The target is the nucleoid-associated protein YbaB from Mycobacteriaceae.

Target sequence: MSECRGDPRQWIREYQDRLEVLGQRAQYVQQTVGLVRGHAKDDVGVAVTVGSGGRIEALDLDESTLSMDARDLSAIITRTIAAAQVNAASQIHSTLHDLTGDGPAMDYVKGYLDGGHLGEGDHLGPDS

Starting antibody Fv, numbered sequentially along each chain: VH: QVQLVQSGAEVKKPGASVKVSCKASGYSFRAYGIHWVRQAPGQGLEWMGRILIFKGDTKYAPRLQDRVTMTRDTSTSTVYMELSSLRSEDTAVYYCARAEDTGIDYWGQGTTVTVSS VL: DVVMTQSPLSLPVTLGQPASISCKSSQSVTDEHGISYLNWFQQRPGQSPRRLIYWGSLRASGVPDRFSGSGSGTDFTLKISRVEAEDVGVYYCMQYDEPPHTFGQGTRLEIK

All structures and binding changes here are computed predictions, not lab measurements.

## Round 1: heavy A31Y + Y32W

Between the starting design, our first reference, and the heavy A31Y + Y32W variant, the reference is by far the better predicted binder. In CDR-H1, heavy A31 rests against target I76 and hydrogen-bonds through its backbone to target R79, which heavy Y32 also touches. The variant cannot be placed reliably. Crowding against this helix is plausible, but neither enlargement can be singled out.

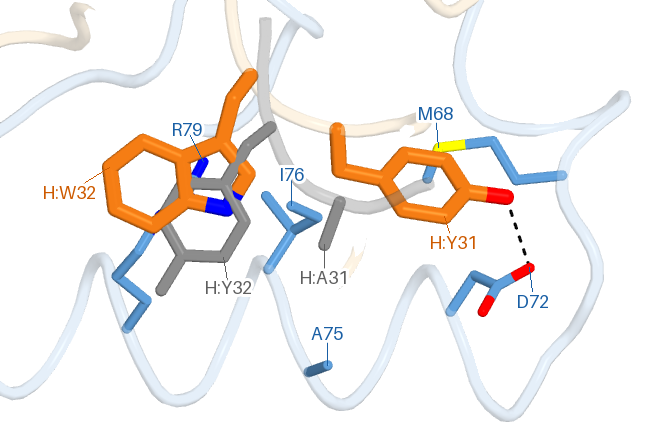
Heavy A31Y + Y32W near target D72, I76 and R79, with old side chains gray, new ones orange and target residues blue. The close-ups each come from a single predicted structure, whose polar contacts are dashed; some don't hold up in repeat predictions, and the text doesn't count them.

## Round 2: light W55L + S61R

Light W55L + S61R is predicted to be strongly unfavorable for binding. In the reference's CDR-L2, W55 covers target A83, V86 and N87, while light S61 meets target D122. The variant has no dependable pose to show which mutation matters.

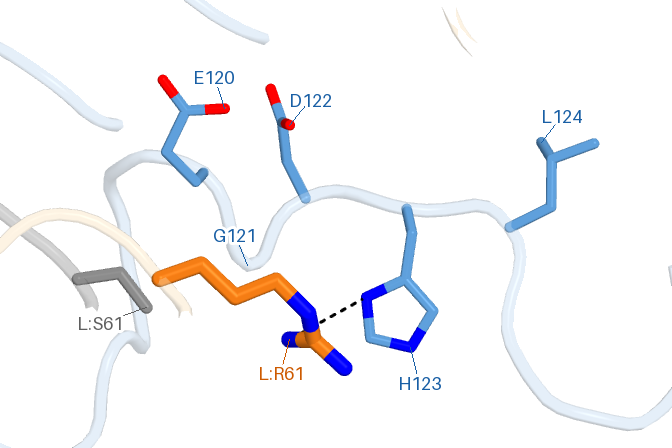
Light S61R beside target E120 through L124.

## Round 3: light Y54D + S61H

Our model suggests that light Y54D + S61H leaves recognition of YbaB about the same. Light Y54, a framework residue, only grazes target V86 and L118, and neither new side chain keeps a steady contact. The pose shifts and adds salt bridges from heavy R50 and E100 to target D43 and R79, respectively, perhaps offsetting the losses. The reference stays.

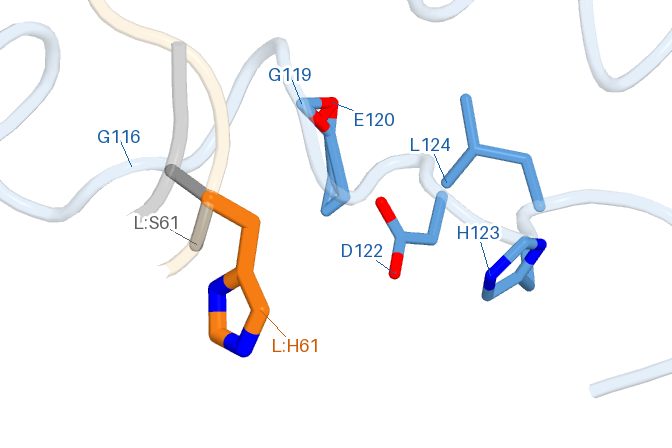
Light S61H near target E120, D122 and H123.

## Round 4: light W55L

Light W55L alone is classed as sharply lowering predicted affinity. Again no reliable pose emerges, so this mutation could account for round 2 by itself. Leucine is hydrophobic too, but probably cannot replace the broad indole face lying across target A83, V86 and N87.

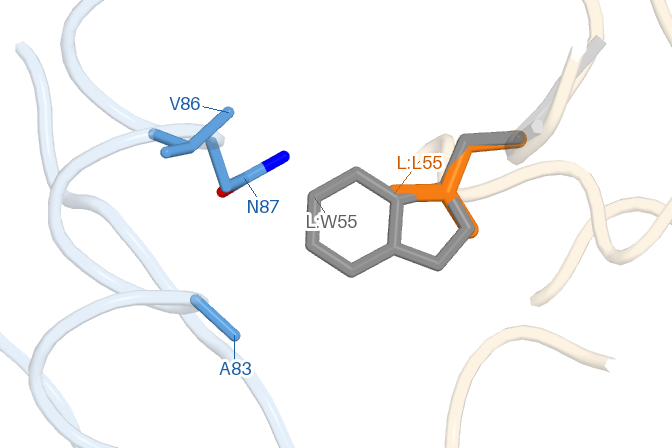
Light W55L laid onto the reference pose, with target A83, V86 and N87.

## Round 5: heavy T102E + light R59S

Heavy T102E + light R59S behaves in the model as a binder equivalent to the reference, and is not kept. Light R59's salt bridge to target D114 disappears, while heavy position 102 goes from no steady contact to brushing target A83. A new bridge between heavy E100 and target R79 may compensate.

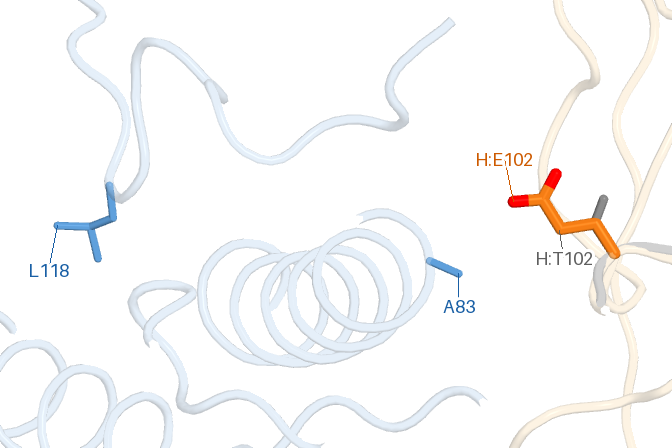
Heavy T102E with target A83 and L118.

## Round 6: heavy F54Y + light P99W

Of the reference and the heavy F54Y + light P99W variant, the better predicted binder is the variant, which becomes the new reference. In CDR-H2, the tyrosine keeps phenylalanine's contact with target M68 but not S67. In CDR-L3, tryptophan just reaches target D43, where proline made no steady contact.

As the pose shifts, heavy R50 forms a salt bridge with target D43, and light I35 and Y37 settle against target H39 and K41. The gain may come from engaging this strand and loop, though neither mutation is tested alone.

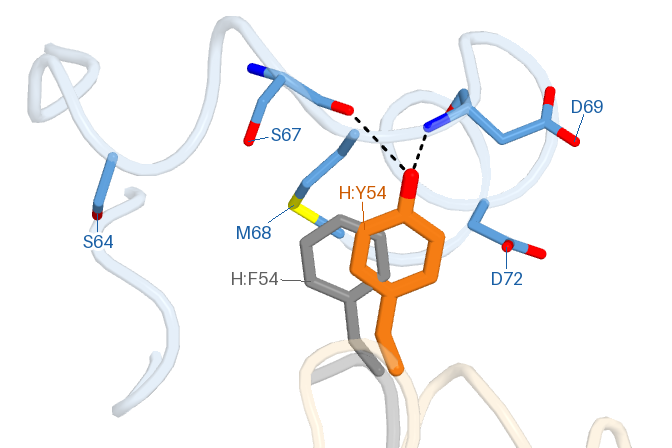
Heavy F54Y near target S64, S67 and M68.

## Round 7: heavy A31E + R50Y

The model suggests that heavy A31E + R50Y hardly affects recognition, so the reference stands. Heavy E31 keeps the backbone bond to target R79 and touches I76, but brings its negative charge close to target D72. Heavy Y50 replaces the salt bridge to target D43 with a hydrogen bond, which may be an adequate substitute.

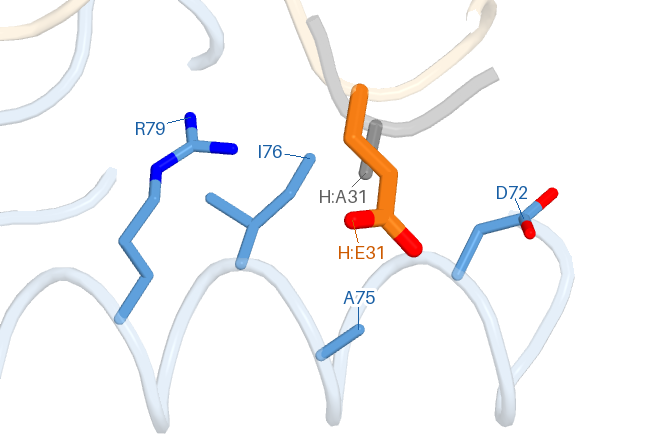
Heavy A31E among target D72, A75, I76 and R79.

## Round 8: heavy Y32W + light W55F

Heavy Y32W + light W55F is computed to be very unfavorable for binding. Heavy W32 still lies against target R79, but light F55 only skims target A83 and N87, where tryptophan packed. The smaller ring is a likely cause given round 4, although heavy Y32W may contribute.

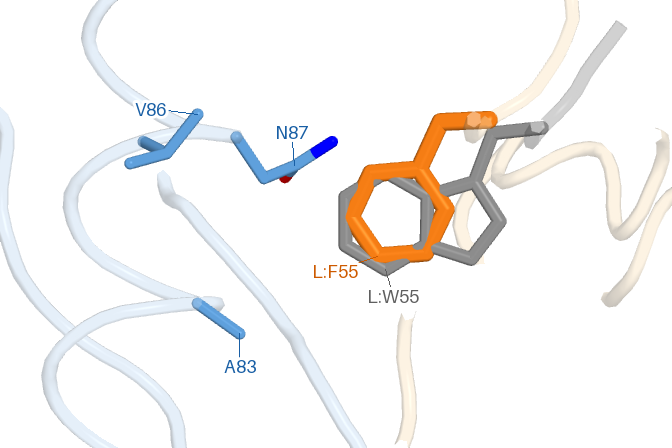
Light W55F facing target A83, V86 and N87.

## Round 9: heavy G26P + K55N

Heavy G26P + K55N is predicted to be affinity-enhancing, and both mutations are carried forward. Heavy K55 had only a glancing contact with target S64, and neither new residue steadily touches YbaB, so the contacts do not explain the gain. Proline might stiffen CDR-H1, but that is conjecture.

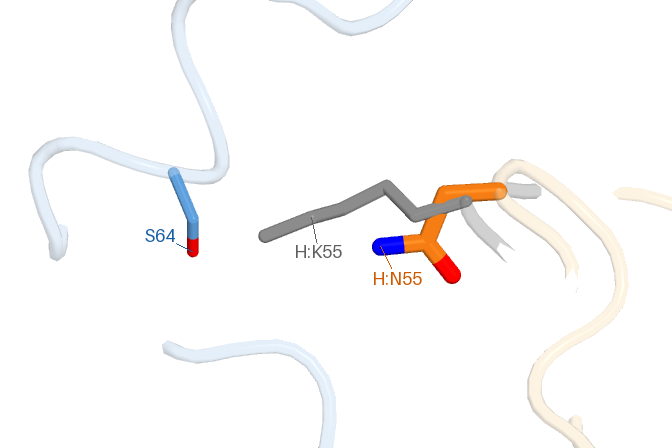
Heavy K55N with target S64.

## Round 10: heavy A31K + Y32F

Heavy A31K + Y32F behaves as a weaker binder in the model. Heavy K31 adds contacts with target D72 and A75, and heavy F32 stays on target R79. However, the pose moves, and heavy R30 and E100 lose their packing on target D72 and R79. Extra contacts at one position can evidently come with losses nearby.

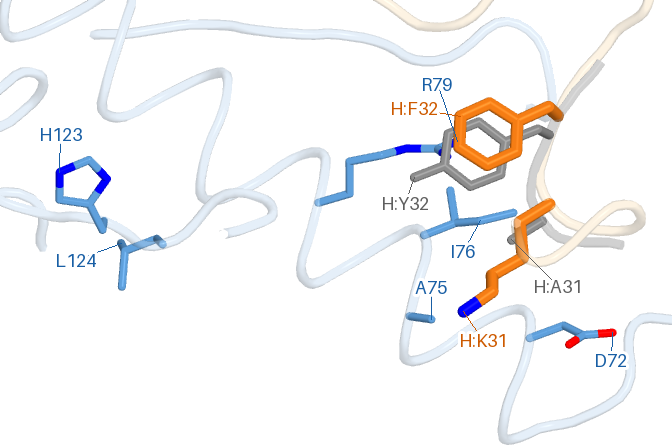
Heavy A31K + Y32F near target D72, A75, I76 and R79.

## Round 11: light Y37F + L58I

Compared with light Y37F + L58I, the reference is expected to bind better. Light position 37 loses its hydroxyl and its contact with target K41, while light I58 only grazes the target S90 that leucine rested on. Light W99 also stops packing on target D43. Both swaps look conservative, and either could be responsible.

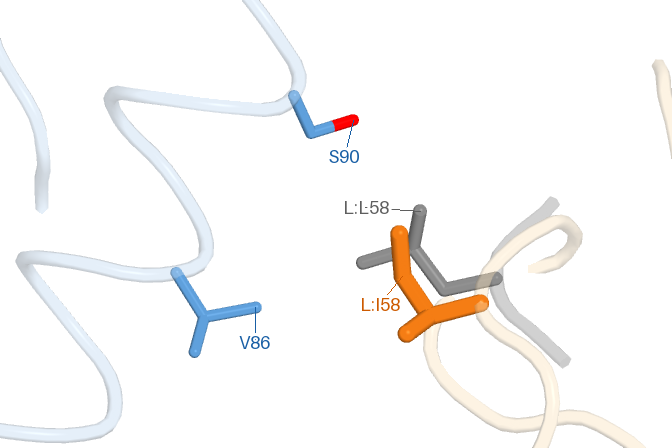
Light L58I beside target V86 and S90.

## Round 12: heavy Y32D

Heavy Y32D is predicted to be unfavorable for binding. Aspartate trades ring packing on target R79 for a salt bridge, and heavy E100 bridges to the same arginine. Meanwhile heavy A31 loses its backbone bond to it, and heavy R30 stops packing on target D72. Charge pairing apparently does not repay the disturbed fit of CDR-H1.

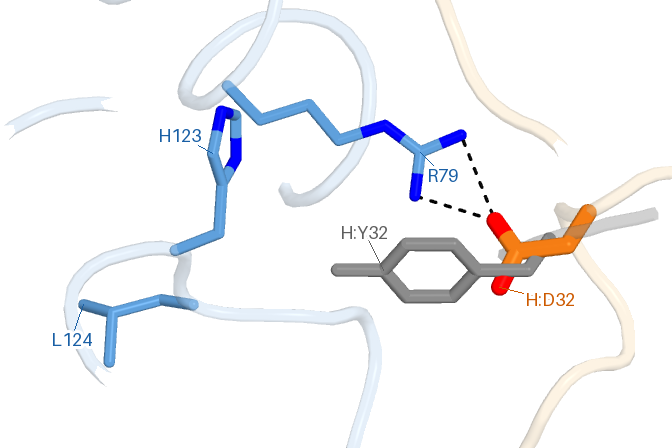
Heavy Y32D with target R79, H123 and L124.

## Round 13: light W55Y + R59Y

Our model suggests that light W55Y + R59Y severely hinders recognition. Light Y55 makes only marginal contact with target A40 and A83. Light Y59 exchanges the salt bridge to target D114 for packing on target H123 through G125, and light L58 comes off target S90. Since losing that bridge was tolerated in round 5, the missing tryptophan is the likelier cause.

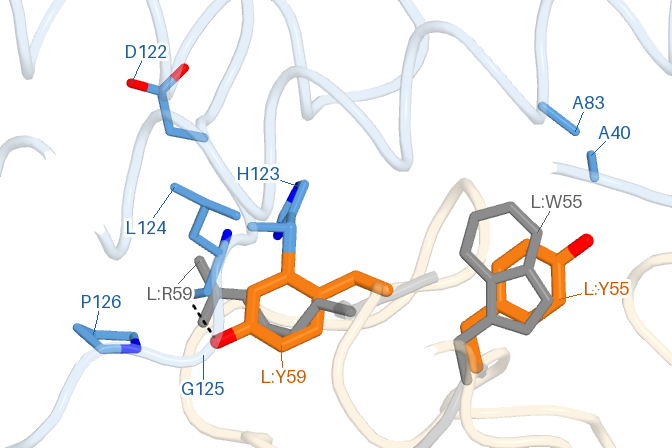
Light W55Y + R59Y with target A40, A83 and D122 through P126.

## Round 14: heavy R50H

Heavy R50H is classed as affinity-lowering in the prediction. The salt bridge to target D43 goes, as does the packing of heavy L52 on target V44 and light W99 on target D43. Histidine is short and mostly neutral, so it probably cannot hold a carboxylate that both arginine and round 7's tyrosine reach.

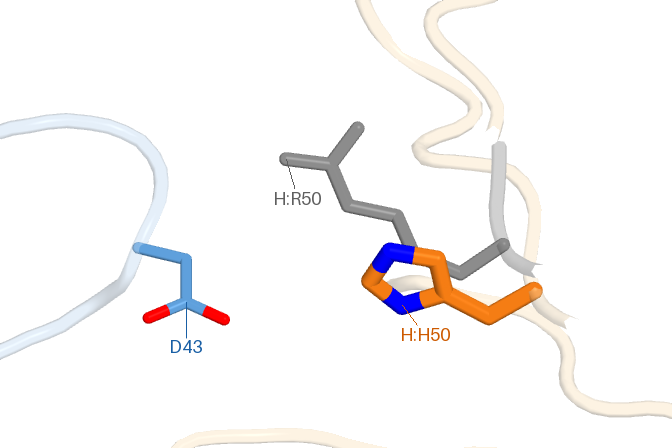
Heavy R50H with target D43.

## Round 15: heavy D101T

Heavy D101T behaves as an improved binder in the model and becomes the reference. The CDR-H3 aspartate sat close to target D42, putting two negative charges together. Threonine instead hydrogen-bonds to that residue and packs against target K41 and A83, while light W55 regains target V86. The likely benefit is that a small, neutral donor turns repulsion into a useful contact.

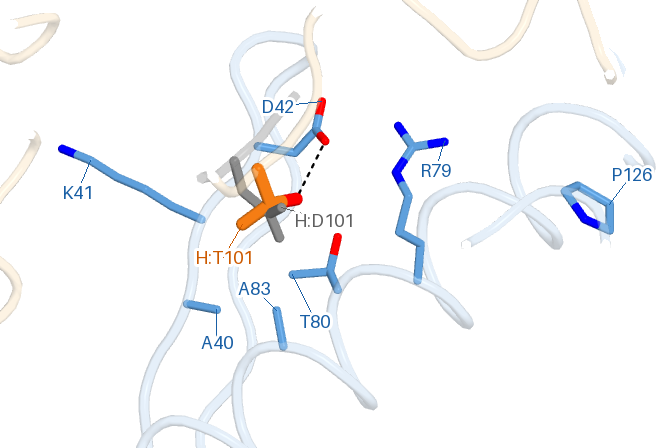
Heavy D101T near target K41, D42 and A83.

## Round 16: heavy E100D

Between the reference and heavy E100D, neither is predicted to bind better, so the glutamate stays. The shorter side chain gives up packing on target R79 for faint contacts with target D42, R79 and G119. Gains elsewhere, including a hydrogen bond from heavy T101 to the backbone of target K41, may balance this.

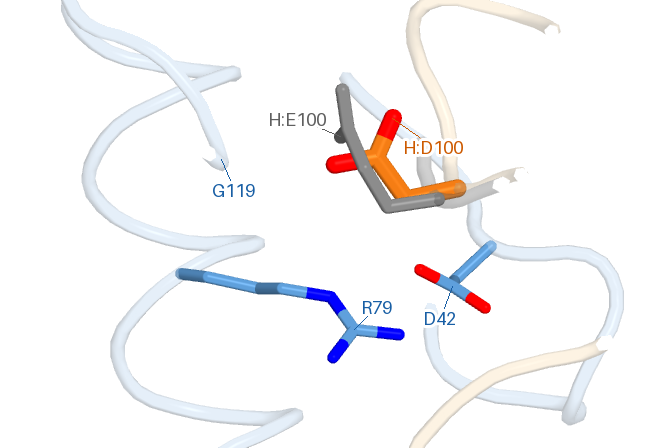
Heavy E100D with target D42, R79 and G119.

## The final design

The best design is the round 15 variant, carrying heavy G26P + F54Y + K55N + D101T and light P99W. It is predicted to bind far better than the start, with moderate confidence in the modelled interface.

Final sequence: VH: QVQLVQSGAEVKKPGASVKVSCKASPYSFRAYGIHWVRQAPGQGLEWMGRILIYNGDTKYAPRLQDRVTMTRDTSTSTVYMELSSLRSEDTAVYYCARAETTGIDYWGQGTTVTVSS VL: DVVMTQSPLSLPVTLGQPASISCKSSQSVTDEHGISYLNWFQQRPGQSPRRLIYWGSLRASGVPDRFSGSGSGTDFTLKISRVEAEDVGVYYCMQYDEWPHTFGQGTRLEIK

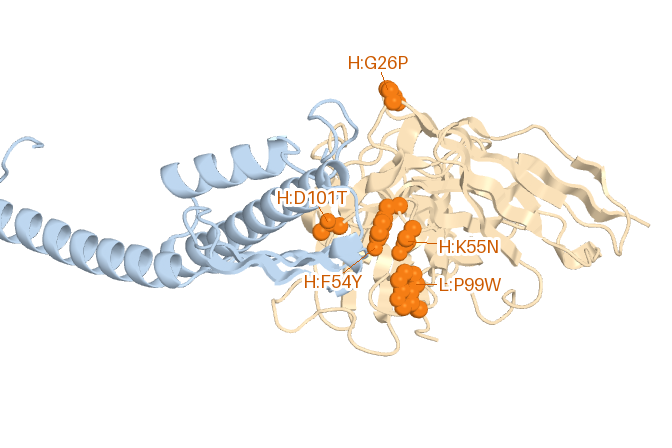
The final complex, with YbaB pale blue, the antibody pale orange and side chains that differ from the start as orange spheres.

## What YbaB wants from a binder

The predictions most clearly favor tryptophan at light 55, spread over the target helix at A83, V86 and N87. Every variant with a smaller residue there fares far worse, though only leucine is tested alone. Along target D69 to R79, they favor keeping heavy R30 for its salt bridges, heavy A31 for its backbone hydrogen bond and heavy Y32 for its ring packing.

At the acidic target pair D42 and D43, the model prefers neutral threonine at heavy 101 and a long hydrogen-bond donor such as arginine at heavy 50. Aromatics at heavy 54, light 37 and light 99 pack around this stretch, although their support comes from paired mutations. Light 59, light 61 and heavy 100 appear more forgiving.

The predictions argue against shrinking light W55, shortening heavy R50 to histidine, leaving an aspartate at heavy 101, or trading heavy Y32's ring for a salt bridge.